A phenylalanine on a helix is the only aromatic residue at this site on a carrier domain-containing protein from Paenibacillaceae. It shares the surface with aliphatic side chains and many acidic ones.

The target sequence: MEIKTDAKSAAVETFIRQVCKEKMNVEVPDRVDPSHPIEQAFELDSISMFELIVNLEEEYGIRIADAEVEQVGNMNLVELASYLERRQASG

The starting antibody Fv: VH: QVHLEESGGGLVKPGGSLRLSCVASGFTFGDYDMSWIRQAPGKGLEWLSYITNRHGRTSNADSMKGRFTISRDNARSSLYLQVHSLRVEDTAVYYCARAGSDSWVSAFIPDHWGQGTLVTVSS VL: QSALTQPPSASGTPGQRVTISCSGSSSIVGTLLLHWYQQLPGTAPKLLIYSNDKRTSGVPDRFSGSRSGTSASLAISGLRSEDEADYYCAAFPRHGPTPVFGTGTKVTVL

This is the structural model for those sequences.
């Protein structure tokens, strides 16, 4: 189970694709390597990364701490899914 | 060695237009986000405009919207700023700058600057 | 208020320590990283300190940066005449991808 993308990671990937398409009008690769940082995996520029962070906060009902914003953008898809789950649970 | 050289400045009357150019060398231009920053004589630095490398997305200072258009030509390693409806308060040295690349957040902070091109707007 | 505020000037004699503050409004509180630029007279700015406290290559260790909350500080120890310049902080505001420069500080060496 932990070797493959799980349902939480798949849901986050789906959300990222939705945001890119609907809010940013940015094309992303049909397939992503879940081991790469999300910027690289989805081929996002710096402006798109900023917009994605804001949309993640809104969708998951969390506030990403200032000290963590850079780290979150450097996470891969699996790490990001785990982070979001932890922040929702603790909030 | 990273080098940025601006050109296209000069004397222009209020209401006029200029096209500023910046030619880059010493790095792979297409891999970097780019900015224009200006500095009025005796004043501080003002960020004007930013363009991303990947999708060519732009962000402009609110005061510049509708009058300034940033663009890039990666094949020519060149950055441009088209400036319209110039006012006396637009008198400044205009700098071309390369964004940092350490992380996605540092991409917004210029790490190498050209020597600037002077734009003087006077009747 | 979106500007980063710096004292307009600071001075010292050779060998002294000079500090320059940089503070933002609550609307800039989410700024992650602060950077410092040095602008020698008649030249383009150069990146001096990045990511709060990291020195750019070739910058002497007598230059140091620090951050606490919404405030940052640049310190110049062992002040030298070649340090006479304008200094700007810069930041990335949390609620916009647009860089913001501080108001600038002229350092004079007496």
């Amino acid at each position: 189970m932990e070797i493959k993308t799980d349902a939480k990671s798949a849901a986050v990937e789906t959300f990222i694709r939705q945001v890119c398409k609907e809010k940013m009008n940015v094309e992303v690769p049909d397939r992503v390597d879940p081991s790469h940082p999300i910027e690289q995996a989805f081929e996002l520029d710096s402006i798109s990364m900023f917009e994605l962070i804001v949309n993640l906060e809104e969708e998951y009902g969390i506030r990403i701490a200032d000290a963590e914003v850079e780290q979150v953008g450097n996470m891969n898809l699996v790490e990001l899914a785990s982070y979001l789950e932890r922040r929702q649970a603790s909030g | 060695q990273v080098h940025l050289e601006e050109s296209g400045g000069g004397l222009v009357k209020p209401g006029g237009s200029l096209r500023l150019s910046c030619v880059a060398s010493g790095f792979t231009f297409g891999d970097y986000d780019m900015s224009w920053i200006r500095q009025a004589p005796g004043k501080g630095l003002e960020w004007l405009s930013y363009i991303t490398n990947r999708h060519g997305r732009t962000s402009n200072a609110d005061s510049m919207k509708g009058r300034f258009t940033i663009s890039r030509d990666n094949a020519r390693s060149s950055l441009y700023l088209q400036v319209h409806s110039l006012r006396v308060e637009d008198t400044a040295v205009y700098y071309c700058a390369r964004a940092g690349s350490d992380s996605w957040v540092s991409a917004f902070i210029p790490d190498h600057w050209g020597q600037g091109t002077l734009v003087t707007v006077s009747s | 208020q979106s500007a980063l505020t710096q004292p307009p000037s600071a001075s010292g004699t050779p060998g002294q320590r000079v500090t320059i503050s940089c503070s933002g409004s609550s609307s800039i509180v989410g700024t992650l990283l602060l950077h410092w630029y040095q602008q020698l007279p008649g030249t383009a700015p150069k990146l001096l300190i990045y990511s709060n406290d990291k020195r750019t290559s070739g910058v002497p260790d007598r230059f140091s940066g620090s951050r606490s909350g919404t405030s940052a500080s640049l310190a110049i120890s062992g002040l030298r005449s070649e340090d006479e310049a304008d200094y700007y902080c810069a930041a990335f505001p949390r609620h916009g991808p647009t860089p913001v420069f501080g108001t600038g500080t002229k350092v004079t060496v007496l």

Every structure and change in binding described here was computed rather than measured. Numbering is sequential along each chain, and residues not labelled heavy or light are the target's.

In the starting model, that phenylalanine, Phe50, met light Phe92 and heavy Trp104, which also lay against Glu39, Met49, Val69, Glu70 and Gly73. Heavy Arg57 formed a salt bridge with Glu51, and light Arg94 paired with Glu57 and Asp66. Each trial was built on and compared with the best design so far, the template.

The first trial, light L32T, was predicted to give the target a looser partner. Light Leu32, in CDR-L1, had rested against Asp66 and Val69, whereas the variant could not be placed reliably. The shorter, more polar threonine probably covered Val69 less well.

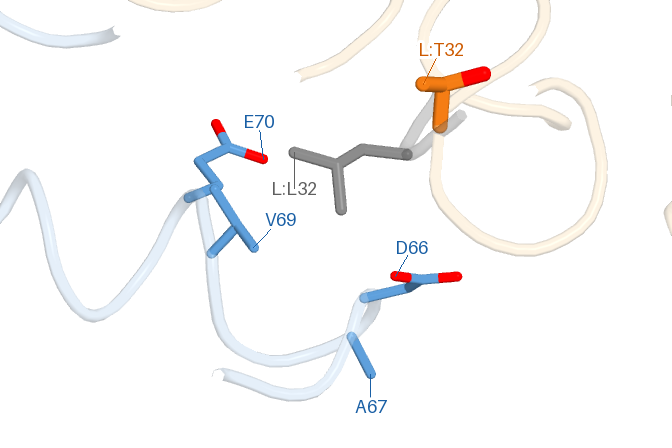
Light L32T laid onto the earlier pose, with the old side chain gray, the new one orange, and target Asp66, Ala67, Val69 and Glu70 blue. These views use one predicted model apiece and draw its polar contacts as dashes; only those that persist from model to model count as bonds in the text.

According to the prediction, heavy T58Y made the binder no better or worse at holding the target. Threonine and tyrosine alike only grazed Ile47 from this CDR-H2 position, so the ring apparently found little to bury.

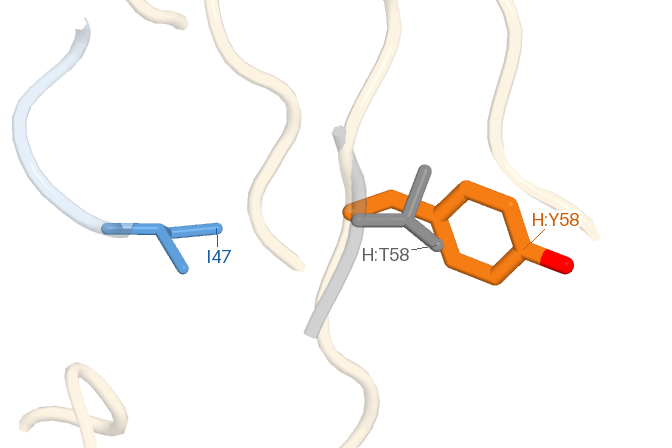
Heavy T58Y with target Ile47.

For the variant combining heavy A107I with light G30R and L32Y, predicted affinity fell. Heavy Ala107 in CDR-H3 had brushed Ser46, light Gly30 in CDR-L1 had brushed Asp66, and light Leu32 had covered Asp66 and Val69. All three substitutions added bulk, but without a dependable pose none could be singled out.

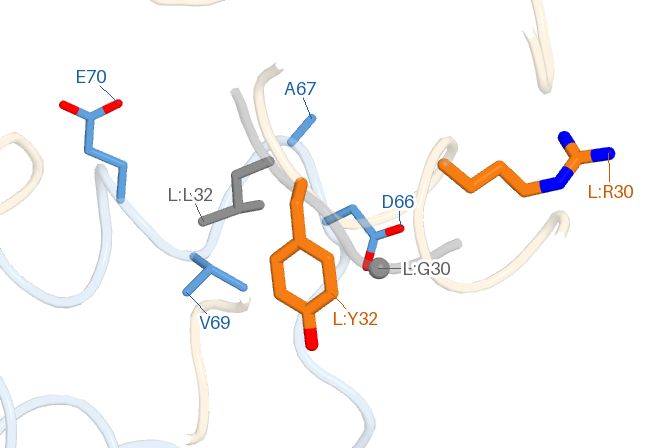
Light L32Y and G30R laid onto the earlier pose, with target Asp66, Ala67, Val69 and Glu70.

The binder with just heavy A107I and light G30R was expected to bind less avidly than the template. Its pose was again uncertain, and the loss evidently did not require the tyrosine. Crowding near Ser46 or Asp66 may have outweighed any attraction between arginine and the acidic surface.

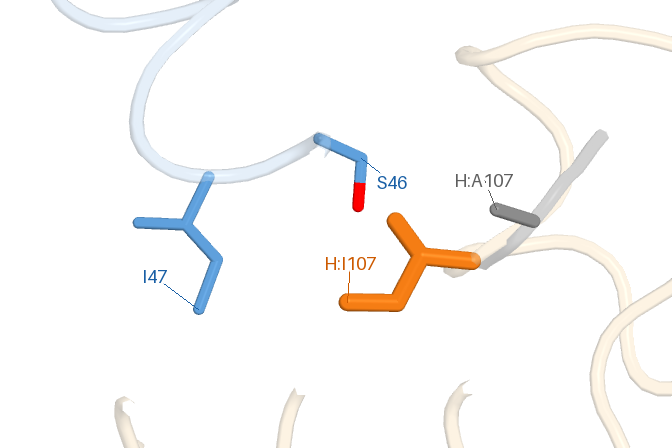
Heavy A107I with target Ser46 and Ile47.

With light L32Y and L33F engineered in, the target was predicted to find an essentially unchanged partner. Light Tyr32 left Asp66, kept Val69, reached Phe50 and Ile53, and hydrogen-bonded to Glu57. Light Phe33 settled against Phe50 and Val69, where the leucine had made no lasting contact, while heavy His55 lost its packing against Asp45. The extra aromatic contact brought no net benefit, and the template stood.

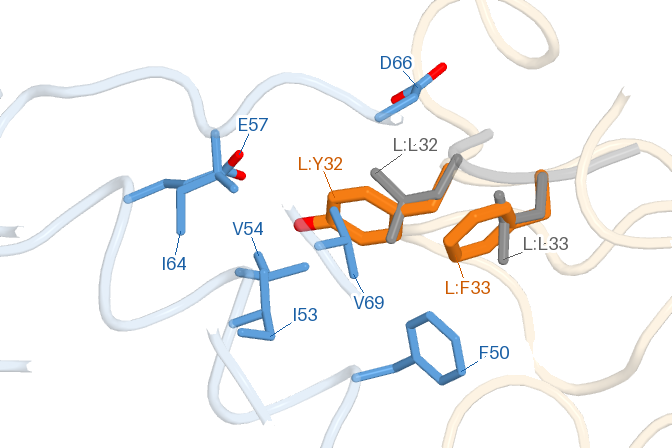
Light L32Y and L33F, the old binder laid onto the new pose, with target Phe50, Ile53, Glu57, Asp66 and Val69.

Heavy R57K left the modelled hold on the target about the same. Like arginine, lysine at this CDR-H2 position lay along Ile47, hydrogen-bonded to Ser48 and paired with Glu51, suggesting that either long, positive side chain could serve.

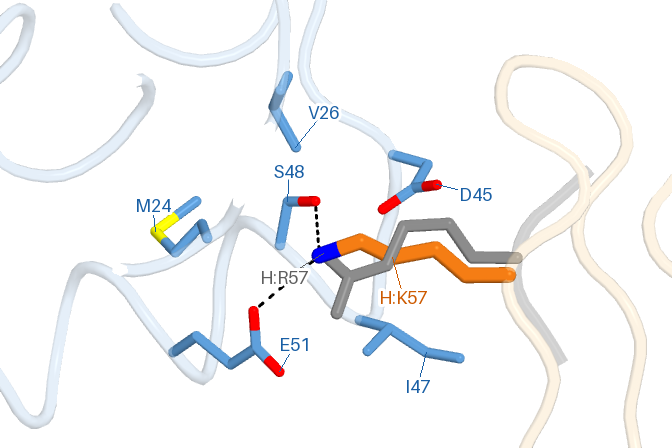
Heavy R57K with target Ile47, Ser48 and Glu51.

For heavy V105I and P110F together with light G30I, computed affinity rose, and this variant became the template. Heavy Ile105 in CDR-H3 leaned on Glu70 as the valine had. Heavy position 110 had no persistent target contact before or after, light position 30 lost its glancing contact with Asp66, and heavy Phe108 came off Ile47. These contacts do not explain the gain; an effect on loop shape is possible.

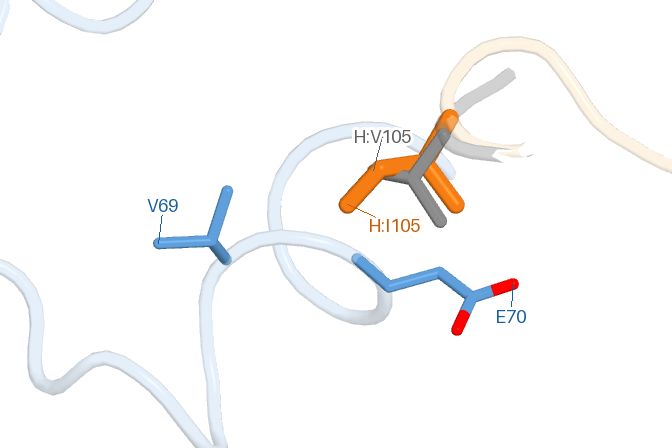
Heavy V105I with target Val69 and Glu70.

The binder with heavy S103R was expected to bind about as avidly as the new template. In CDR-H3, a hydrogen bond to Glu70 became a salt bridge, and heavy Trp104 gained a hydrogen bond to Asn74. The cost of desolvating and ordering an arginine may have cancelled the benefit, and the serine stayed.

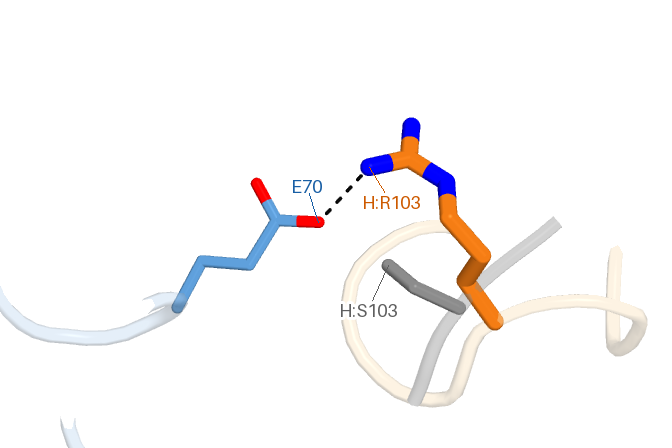
Heavy S103R with target Glu70.

Engineering in heavy W104Y and light L33M gave a partner predicted to be neither tighter nor looser. Heavy Tyr104 kept the tryptophan's packing partners, added Ser46 and hydrogen-bonded to the Val69 backbone. Light Met33 lost the leucine's contact with Phe50, which light Pro97 now touched, and heavy Tyr50 left Ile47. Another aromatic ring thus seemed able to fill this hollow, at least in this pairing, though neither substitution was kept.

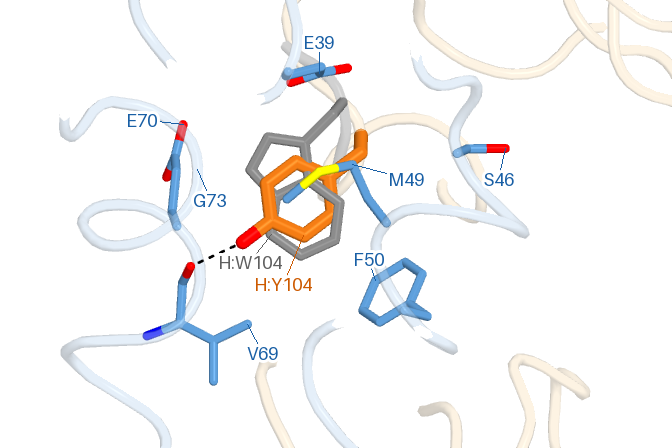
Heavy W104Y with target Glu39, Ser46, Met49, Phe50, Val69, Glu70 and Gly73.

According to the prediction, the reversion heavy I105V made little difference to the binder's hold. Valine touched Phe50 as well as Glu70, light Arg94 gained Val69, and light Pro97 lost Ile47. The isoleucine stayed in the template, but the earlier gain probably owed more to heavy P110F, light G30I or both.

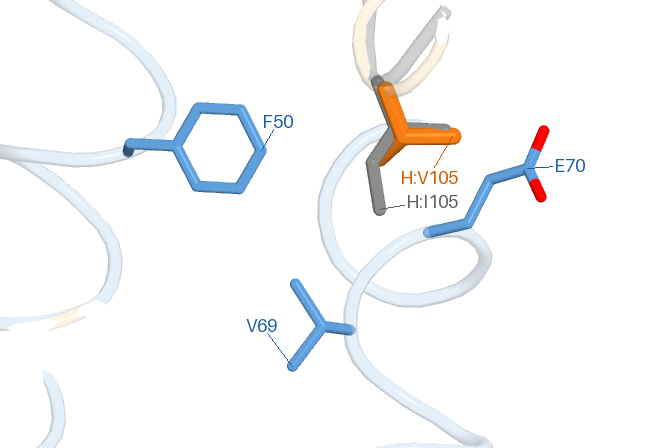
Heavy I105V with target Phe50, Val69 and Glu70.

For heavy R57V and W104K with light L32H, predicted affinity fell sharply. No trustworthy pose emerged. Valine could not reproduce heavy Arg57's bonds to Ser48 and Glu51, lysine put a charge where the indole had met Met49, Phe50 and Val69, and histidine made light position 32 more polar beside Val69. Any of these could have contributed.

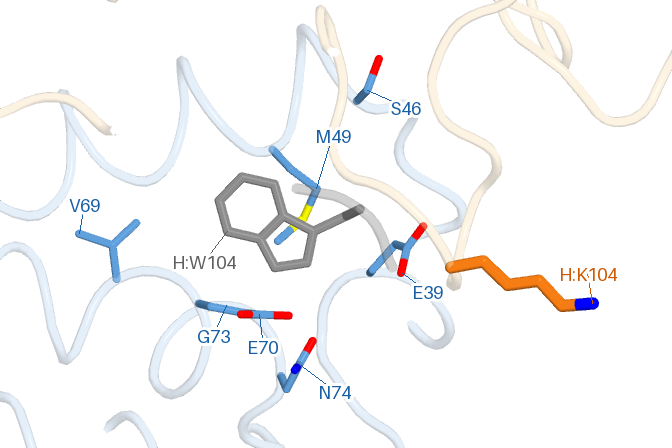
Heavy W104K laid onto the earlier pose, with target Glu39, Met49, Val69 and Glu70.

With light F92Y, the binder was expected to bind about as avidly as the template. Either ring in CDR-L3 rested on Phe50, and the hydroxyl found no evident partner. Elsewhere, heavy Trp104 gained a hydrogen bond to Asn74 while heavy Ser103 lost its bond to Glu70.

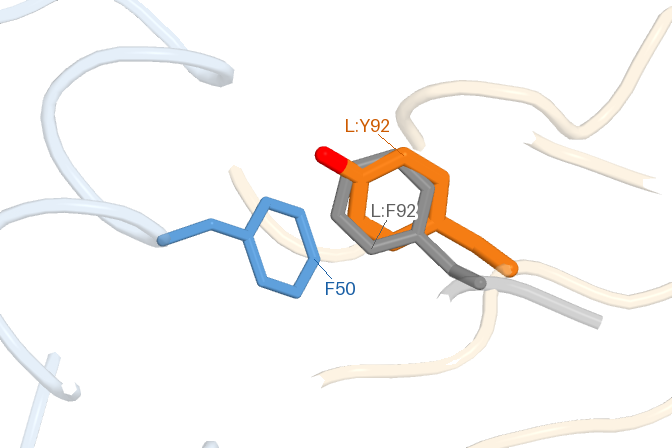
Light F92Y with target Phe50.

With heavy S103T, A107P and F108E built into CDR-H3, the target was predicted to find a far looser partner. The original residues had respectively hydrogen-bonded to Glu70, skimmed Ser46 and packed against Phe50; the variant had no reliable placement. Glutamate seems ill suited to an aromatic contact on an acidic surface, and proline may have distorted the loop, but the effects were not separated.

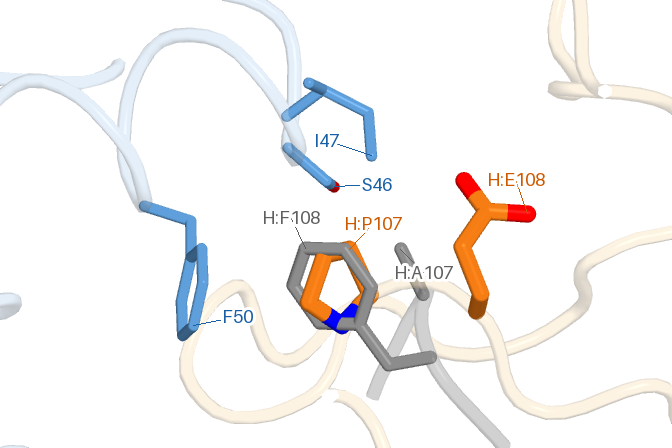
Heavy F108E and A107P with target Ser46, Ile47 and Phe50.

Tried again on the current template, heavy R57K made the modelled hold no better or worse. Lysine kept the Glu51 salt bridge and lay against Asp45 and Ile47, while the Ser48 hydrogen bond and heavy Tyr50's contact with Ile47 disappeared. That hydrogen bond therefore looked replaceable.

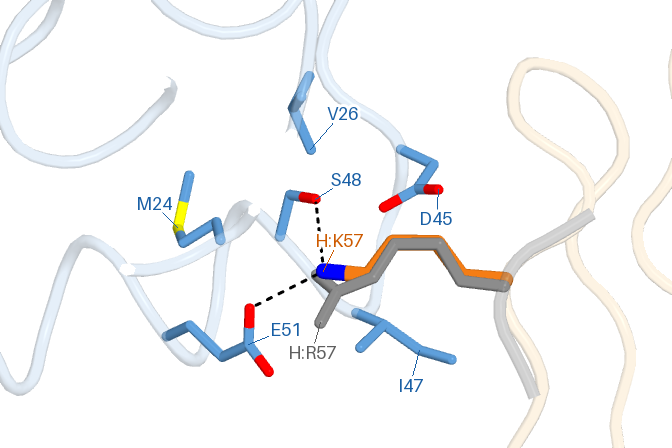
Heavy R57K with target Asp45, Ile47, Ser48 and Glu51.

For the light L33F and P97I variant, computed affinity rose, and both substitutions entered the template. In CDR-L3, light Ile97 kept the proline's contact with Ile47 and extended to Glu51. Light Phe33 gave up the leucine's contact with Phe50 and only skirted Glu70. Heavy Trp104 gained the Asn74 hydrogen bond and light Arg94 reached Val69, while heavy Ser103 lost its bond to Glu70 and heavy Phe108 left Phe50. Fuller packing by isoleucine is a plausible cause, but neither substitution was tested alone.

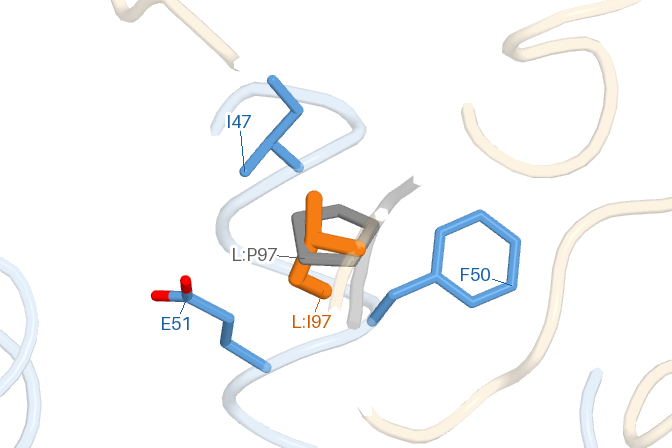
Light P97I with target Ile47, Phe50 and Glu51.

The binder with heavy G100K was expected to bind more avidly than the template, and replaced it. Neither residue at this CDR-H3 position made a stable target contact, so contacts offer no explanation. Longer-range attraction to the acidic target, or a less flexible loop, might be responsible.

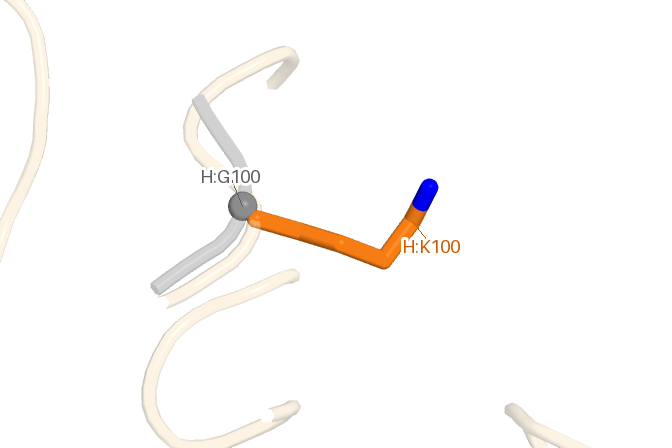
Heavy G100K, with no target residue close enough to be drawn.

Introducing heavy R57F and light R94K gave a partner predicted to be looser, and the template stood. Heavy Phe57 touched only Val26, forfeiting the arginine's bonds to Ser48 and Glu51 and its packing against Met24, Asp45 and Ile47. In CDR-L3, light Lys94 kept Glu57 and the Ile64 backbone and escaped the like charge of Arg63, but lost Asp66 and Val69. Heavy His55 traded Val26 for a backbone hydrogen bond with Asp45, and heavy Trp104 reached Ser46. The lost salt bridges probably mattered, though either substitution could have dominated.

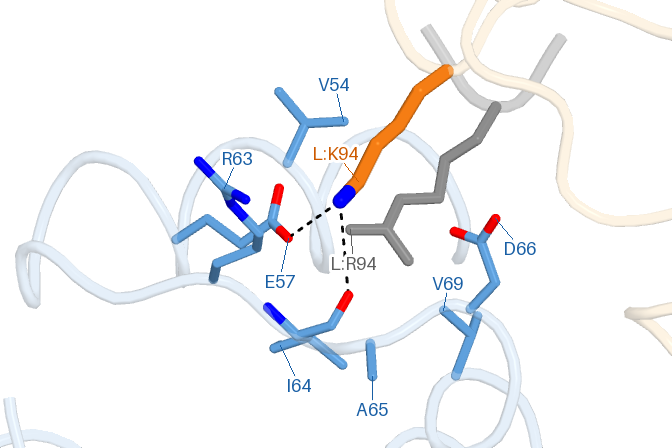
Light R94K with target Glu57, Arg63, Ile64, Asp66 and Val69.

The best design overall carried heavy G100K, V105I and P110F with light G30I, L33F and P97I. It was predicted to bind far better than the starting Fv, with moderate confidence in the modelled interface.

Its sequence: VH: QVHLEESGGGLVKPGGSLRLSCVASGFTFGDYDMSWIRQAPGKGLEWLSYITNRHGRTSNADSMKGRFTISRDNARSSLYLQVHSLRVEDTAVYYCARAKSDSWISAFIFDHWGQGTLVTVSS VL: QSALTQPPSASGTPGQRVTISCSGSSSIVITLFLHWYQQLPGTAPKLLIYSNDKRTSGVPDRFSGSRSGTSASLAISGLRSEDEADYYCAAFPRHGITPVFGTGTKVTVL

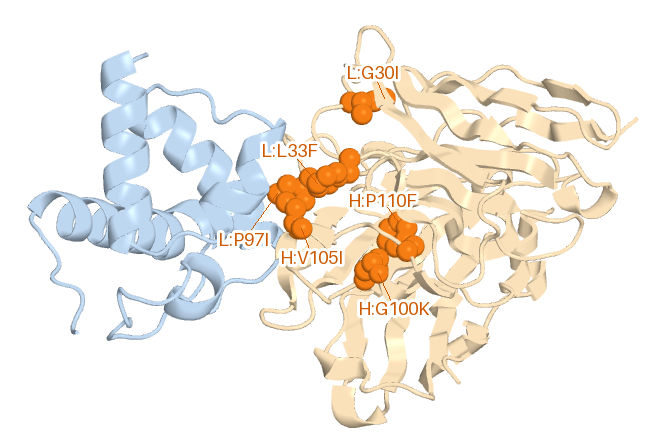
The whole final complex, with the target pale blue, the binder pale orange and side chains that differ from the start as orange spheres.

The predictions favor a binder that covers the target's Phe50 and Val69 with aromatic and aliphatic side chains: tryptophan or possibly tyrosine at heavy 104, phenylalanine or tyrosine at light 92, leucine at light 32, and isoleucine or valine at heavy 105. Isoleucine at light 97, against Ile47 and Glu51, was favored together with light Phe33. Around this core they favor long, positive side chains, with arginine or lysine at heavy 57 facing Glu51 and arginine at light 94 bridging Glu57 and Asp66. Heavy Asp33, Thr52, Arg54 and His55 supplied hydrogen bonds to the stretch from Glu43 to Ser46, but were never varied. Positions without direct contact also counted, most clearly heavy Lys100.

The predictions disfavor threonine at light 32. On the weaker evidence of combined substitutions, they also argue against charges in place of the rings at heavy 104 and 108, removal of the positive charge at heavy 57, and bulk or proline at heavy 107.